The starting design is an 86-residue minibinder that has no clear seat on its target, ribonuclease H from Alcanivorax borkumensis. All structures and binding outcomes here come from computation, not experiment.

Target sequence: MKNVIIYTDGACRGNPGPGGWGAILLYGDKEKELFGGEPETTNNRMELMAAIVALETLNTPCQVVLTTDSKYVMDGITQWMANWKKRGWKTASKQPVKNVDLWQRLDAAVQRHDIDWQWVKGHSGHPGNERADALANRGIDEMKHKQGQAS

Starting binder: LSEEERDRLLELQLLLSEAEDQARSPAVQAAAARITGRDVDRPVPEEALSPAAWRALSQRVSPRMLLRVIRSAEREIERLERRARQ

This is the structural model for those sequences.
Amino acid sequence: MKNVIIYTDGACRGNPGPGGWGAILLYGDKEKELFGGEPETTNNRMELMAAIVALETLNTPCQVVLTTDSKYVMDGITQWMANWKKRGWKTASKQPVKNVDLWQRLDAAVQRHDIDWQWVKGHSGHPGNERADALANRGIDEMKHKQGQAS
Amino acid sequence: LSEEERDRLLELQLLLSEAEDQARSPAVQAAAARITGRDVDRPVPEEALSPAAWRALSQRVSPRMLLRVIRSAEREIERLERRARQ
């Protein structure tokens, strides 16, 4: 299996509001930058999108070290999803899981790889996290530019 | 912890994550600078800490109420985590 290092981050300019996601994938001496934006979203959705798209971009099963500053993503992966899957994607109080569309997509993506999830405190000077943050903001900026042109 | 208490802990963690996400907005951050600790520390009813209530209220919650929900959820999580260590 290839060894891939991934940094992810989400950003939102309101909440809800315009948001973006960014990821950087490192393998060997190569790197790939990914980003995107959505006009009406939340930070938690963008954090999920960053991880989802980064993992979906991998064409073959990989050994992945994935770093995020999102407690939401980490808690979902490490604590919540097992119960949600067992309960048909409902909480213990039988409410629909919020953002279930993205959680199910993430679940499918994580099944394809061997992933070591790492958490870092946001804005703590971690270079990979800072690069992913910049890509998330670039995703917002480029989305707004396209909206101005698409009309 | 009992199974019921573990479920409650996970639901509170989810609620806290969603409330903190909403609190990132500039309007809430500006309001937080003006709100005193005593006001935020006042407990919310347990019903306000349910996922169903939070989903229904999330788009209309005042900054003050949002910060109170966050603080109340943090306290209950700490209580349950302390019990889990015993």
């Amino acid at each position: 299996m290839k060894n891939v290092i991934i940094y992810t981050d989400g950003a939102c300019r309101g909440n809800p509001g315009p948001g973006g996601w960014g990821a950087i994938l490192l393998y060997g001496d190569k790197e790939k930058e990914l980003f995107g934006g959505e006009p009406e979203t939340t930070n938690n959705r963008m954090e999920l999108m960053a991880a989802i798209v980064a993992l979906e971009t991998l064409n073959t099963p990989c050994q992945v070290v994935l770093t995020t500053d999102s407690k939401y993503v980490m808690d979902g992966i490490t604590q919540w999803m097992a119960n949600w899957k067992k309960r048909g994607w409902k909480t213990a109080s039988k409410q629909p899981v919020k953002n279930v569309d993205l959680w199910q997509r993430l679940d499918a993506a994580v099944q394809r790889h061997d992933i070591d999830w790492q958490w870092v405190k946001g804005h703590s000077g971690h270079p990979g996290n800072e690069r992913a943050d910049a890509l998330a903001n670039r995703g917002i900026d480029e989305m707004k530019h396209k909206q101005g042109q698409a009309s | 912890l009992s199974e019921e208490e573990r479920d409650r802990l996970l639901e509170l963690q989810l609620l806290l994550s969603e409330a903190e996400d909403q609190a990132r907005s500039p309007a809430v951050q500006a309001a937080a600078a003006r709100i005193t600790g005593r006001d935020v520390d006042r407990p919310v009813p347990e019903e306000a800490l349910s996922p169903a209530a939070w989903r229904a209220l999330s788009q209309r919650v005042s900054p003050r109420m949002l910060l109170r929900v966050i603080r109340s959820a943090e306290r209950e999580i700490e209580r349950l985590e302390r019990r889990a260590r015993q």

Each candidate changes the incumbent, the best binder so far, and its changes carry forward only if it takes that place.

Q: How do Leu14Met and Ser17Ala affect the bound state?

A: They are predicted to stabilise it, and this candidate becomes the incumbent. A defined pose appears, with the binder's first helix laying Met14 against target Trp80 and Trp84, and Ala17 against target Tyr72. Flexible methionine and small, nonpolar alanine plausibly suit these aromatic surfaces, though their effects cannot be separated.

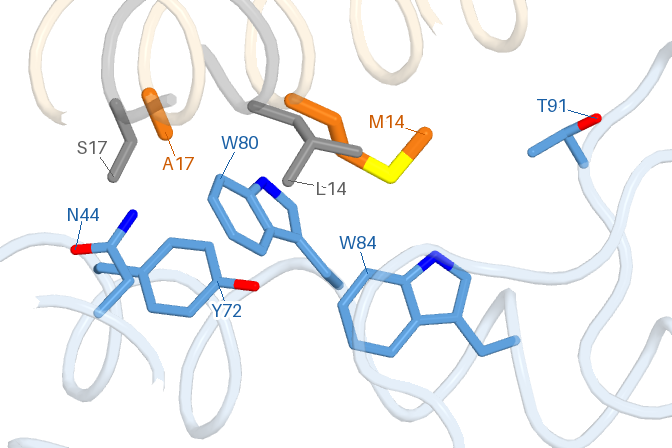
Leu14Met and Ser17Ala, with old side chains gray and new ones orange, beside target Asn44, Tyr72, Trp80, Trp84 and Thr91 in blue. Here and below, any dashes link polar atoms that lie close in one sampled model; the text follows the consensus of the predictions, so the two can differ.

Q: In which direction do Met14Asn and Asp21Glu push binding?

A: Sharply downward in the prediction, with no reliable pose left. Polar asparagine probably suits the target's tryptophans poorly. Binder Asp21, also in the first helix, hydrogen-bonds to target Asn15 and Asn44, and the longer glutamate may overshoot them.

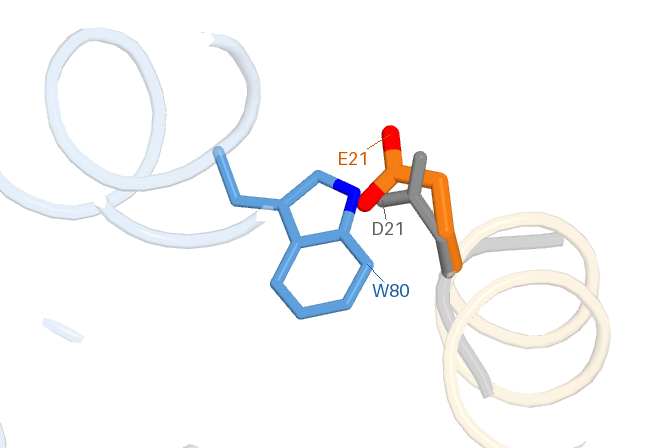
Asp21Glu with target Trp80, the old binder laid onto the new pose.

Q: Do Ile35Leu and Ser50Arg leave the target bound more firmly?

A: Yes, more firmly as modelled, and both are kept. Neither loop position touches the target consistently, before or after. Binder Glu11 gains a hydrogen bond to target Thr91, so the benefit may be indirect, but the contacts do not show how it arises.

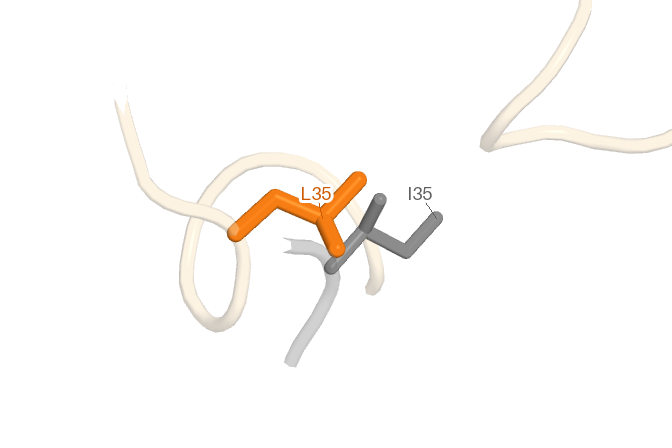
Ile35Leu, with no target residue near enough to draw.

Q: Is the Arg24His and Arg60Leu candidate stronger or weaker than the incumbent?

A: Much weaker by prediction, and its placement becomes uncertain. In the incumbent, first-helix Arg24 rests against target Asn15 and Asn43, and loop residue Arg60 against target Pro16. The shorter replacements may fail to reach this edge of the site.

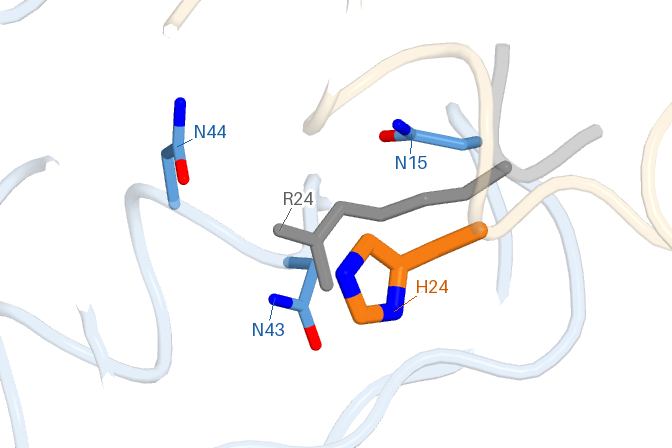
Arg24His beside target Asn15, Asn43 and Asn44.

Q: Would binding be better or worse after Leu10Trp, Met14Phe and Arg55Gln?

A: Worse, the prediction says. Where binder Leu10 only grazes target Gln79, Trp80 and Asn83, tryptophan packs against them and hydrogen-bonds to Gln79. Binder Phe14 keeps both tryptophan contacts, trading target Thr91 for Tyr72, Val97 and Lys98. In the fourth helix, Arg55Gln gives up a hydrogen bond to target Gln95. That loss or the added bulk may outweigh the extra packing.

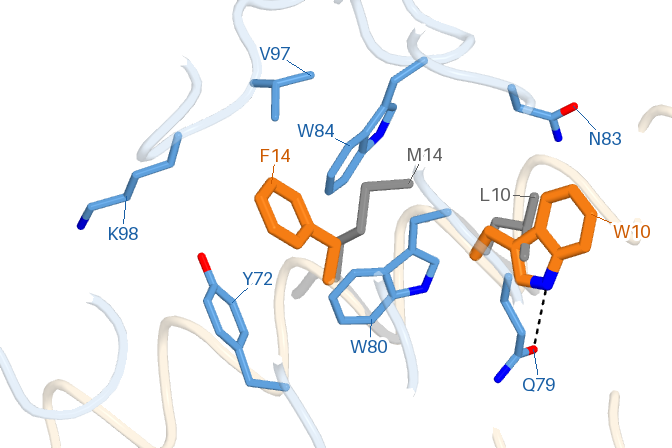
Met14Phe and Leu10Trp among target Tyr72, Gln79, Trp80, Asn83 and Trp84.

Q: What do Glu11Asp, Ser25Gly and Arg60Gly do to the bound state?

A: They are predicted to destabilise it greatly, leaving no convincing pose. The incumbent's Glu11 reaches from the first helix to hydrogen-bond with the target loop of Thr91, Ala92 and Ser93, and aspartate is one carbon shorter. The glycines remove side chains that brush target Asn15 and rest on target Pro16, and may also loosen the binder's loops.

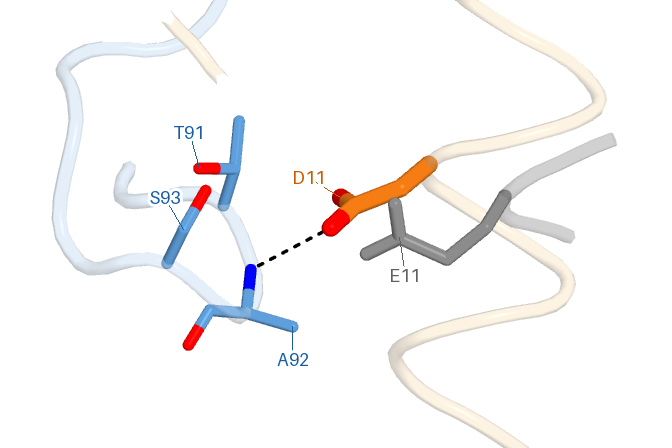
Glu11Asp beside target Thr91, Ala92 and Ser93.

Q: Which way do Glu11Asp and Glu46Pro move binding?

A: Downward, as computed. Binder Asp11 merely skims the loop that glutamate bonds to, suggesting insufficient reach in this pose. Hydrogen bonds from binder Gln13 to target Trp80 and from binder Asp21 to target Asn44 also go, although binder Glu18 gains others. Binder loop position 46 makes no lasting contact either way.

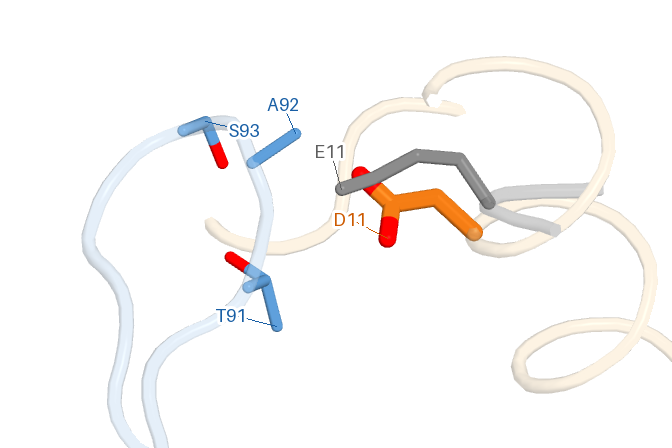
Glu11Asp with the target loop of Thr91, Ala92 and Ser93.

Q: Is the target held more firmly after Glu11Asp and Thr36Ser?

A: No, far less firmly in the model. Binder Asp11 retains only a faint touch on target Thr91, the pose shifts, and binder Asp21 loses hydrogen bonds to target Asn15 and Asn44. Binder loop position 36 stays off the interface, so any effect from it is presumably indirect.

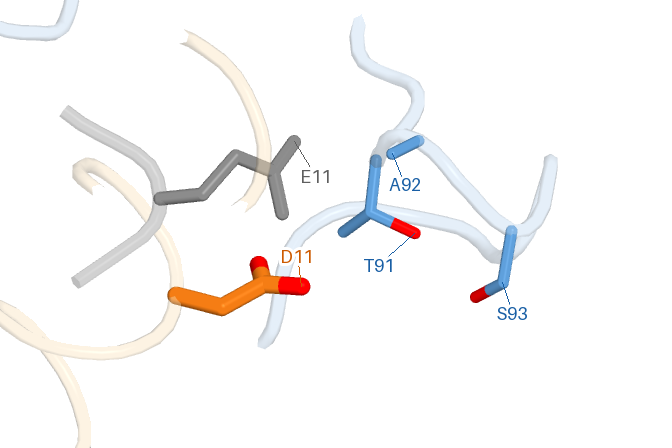
Target Thr91, Ala92 and Ser93 alongside Glu11Asp.

Q: Do Met14Tyr and Ala17Thr make a stronger binder or a weaker one?

A: A far weaker one is expected, without a dependable pose. The incumbent's Ala17 lies against target Tyr72 while its backbone hydrogen-bonds to target Asn44. Branched threonine may crowd that close approach, and rigid tyrosine may fit the tryptophans less well than methionine.

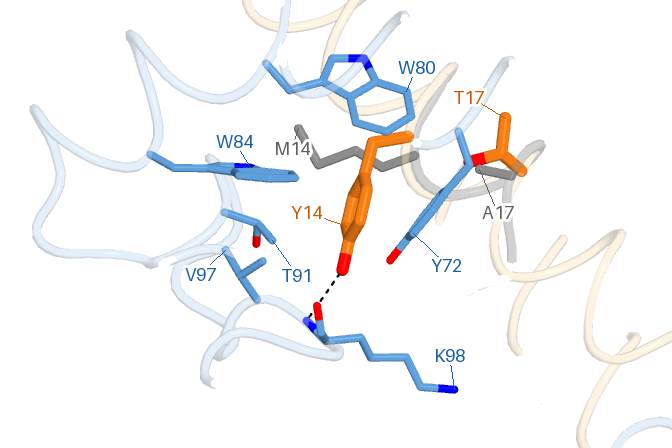
Met14Tyr and Ala17Thr among target Tyr72, Trp80, Trp84 and Lys98.

Q: Would the design bind better or worse with Leu10Tyr, Gln22Leu and Ser58Gln?

A: Better, by prediction, making this the new incumbent. Binder Tyr10 turns a glancing contact into packing against target Gln79 and Trp80, plausibly through its broad ring. Binder Leu22, in the first helix, now brushes target Asn15, while position 58, in the fourth, still only grazes target Lys98. Binder Asp21 gains a hydrogen bond to the backbone of target Asn43, and binder Glu11 loses its bond to target Thr91. No single change can take the credit.

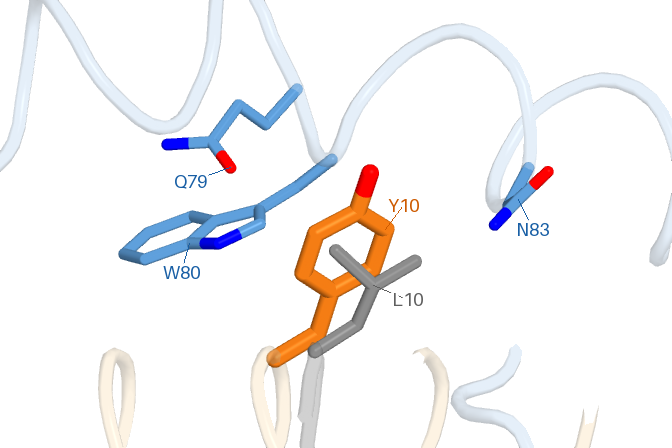
Leu10Tyr beside target Gln79, Trp80 and Asn83.

Q: How does the bound state respond to Asp21Ala and Leu22Gln?

A: It is strongly destabilised in the model, and no trustworthy pose remains. Alanine cannot replace aspartate's side-chain hydrogen bonds around target Asn43 and Asn44. That seems a likelier cause than losing leucine's faint touch on target Asn15, since earlier incumbents dock with Gln22.

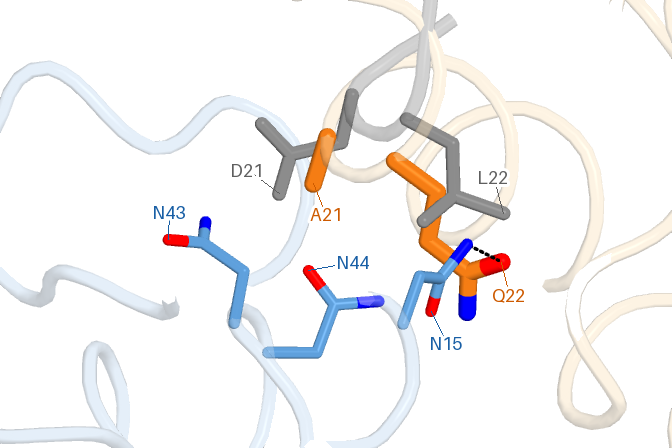
Asp21Ala and Leu22Gln with target Asn15, Asn43 and Asn44, the old binder laid onto the new pose.

Q: Where do Glu11Asp and Glu47Ser push binding?

A: Downward, according to the computation. Here binder Asp11 does hydrogen-bond to target Ala92 and Ser93, whereas the incumbent's Glu11 hardly meets Ser93, so short reach cannot explain every aspartate result. Binder loop position 47 has no stable contact before or after. The cost may lie elsewhere: binder Met14 leaves target Trp84, and binder Arg55 loses its bond to target Gln95.

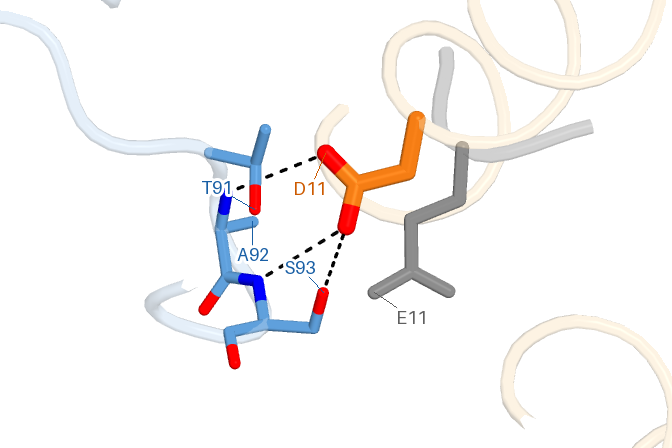
Glu11Asp near target Thr91, Ala92 and Ser93.

Q: Do Tyr10His and Met14Glu give a firmer hold on the target?

A: No, the predicted hold is much looser. Binder His10 gives up target Gln79 and Trp80 for a light touch on Asn83, and binder Glu14 keeps target Thr91 but loses both tryptophans. A charged carboxylate is probably a poor partner for this aromatic patch.

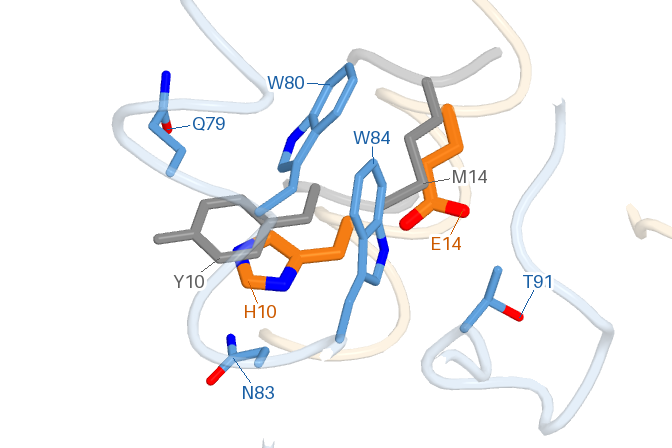
Met14Glu and Tyr10His with target Gln79, Trp80, Asn83, Trp84 and Thr91.

Q: Which describes the Tyr10Leu and Met14Leu candidate, stronger or weaker?

A: Far weaker, as predicted. The restored leucines still pack against target Gln79, Trp80 and Trp84, but binder position 14 loses target Thr91. Binder Gln13 and Asp21 also lose hydrogen bonds to target Trp80 and Asn44, respectively. Shape appears to matter here as well as hydrophobicity.

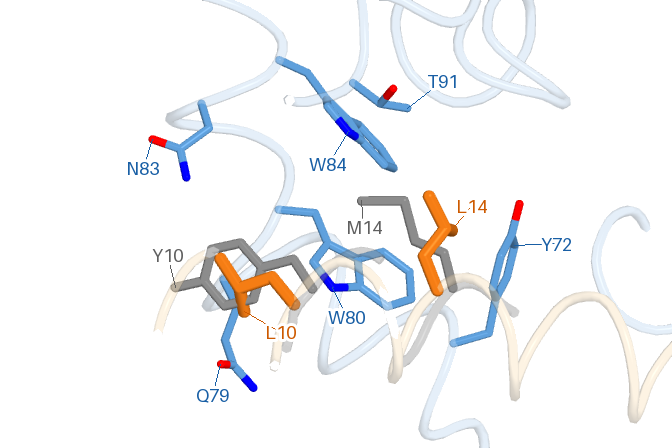
Met14Leu and Tyr10Leu among target Gln79, Trp80, Trp84 and Thr91.

Q: Is binding better or worse after Glu18Trp and Arg24Ser?

A: Much worse in the prediction, with no settled pose. Tryptophan removes the first helix's salt bridge to target Lys98 and adds bulk, while serine probably cannot reach target Asn43 as arginine does. Either change could be responsible.

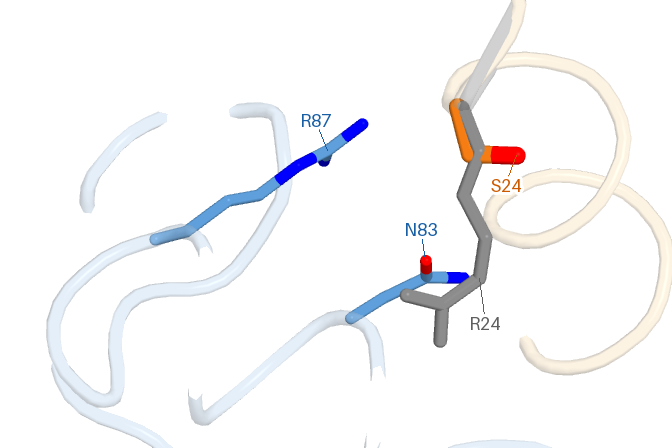
Arg24Ser with target Asn83 and Arg87, the old binder laid onto the new pose.

The best design overall carries Leu10Tyr, Leu14Met, Ser17Ala, Gln22Leu, Ile35Leu, Ser50Arg and Ser58Gln. It is predicted to bind far better than the start, with moderate confidence in its interface.

Final binder: LSEEERDRLYELQMLLAEAEDLARSPAVQAAAARLTGRDVDRPVPEEALRPAAWRALQQRVSPRMLLRVIRSAEREIERLERRARQ

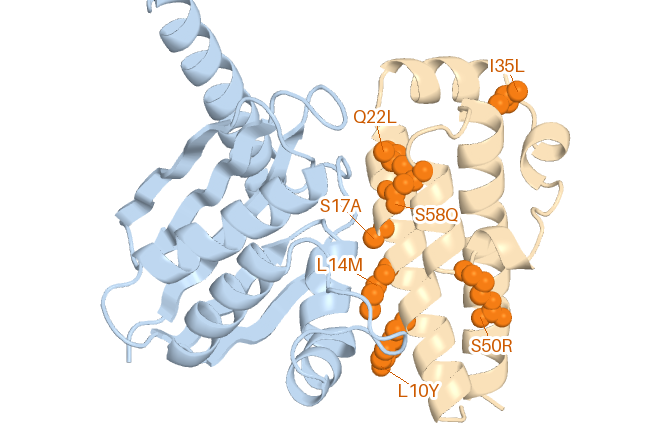
The final complex, with the target pale blue, the binder pale orange and side chains that differ from the start as orange spheres.

Against this target, the predictions favor one main helix with a nonpolar centre and polar flanks. At the centre, they favor binder Tyr10 against target Gln79 and Trp80, flexible Met14 against target Trp80, Trp84 and Thr91, and small Ala17 against target Tyr72. Binder Gln13 adds a hydrogen bond to target Trp80.

On one flank, acidic binder residues Glu3 and Asp7 pair with target Arg87. On the other, binder Glu18 pairs with target Lys98, binder Asp21 hydrogen-bonds to target Asn15, Asn43 and Asn44, and the binder's long Arg24 rests on Asn43. Binder Arg55 reaches target Gln95 from the fourth helix.

Because the changes come in groups, the cautions are inferences. The predictions favor keeping binder Glu11 over aspartate, avoiding polar, branched or aromatic replacements for Met14, and leaving Asp21 and Arg24 intact. They do not favor new contacts won at the expense of this network.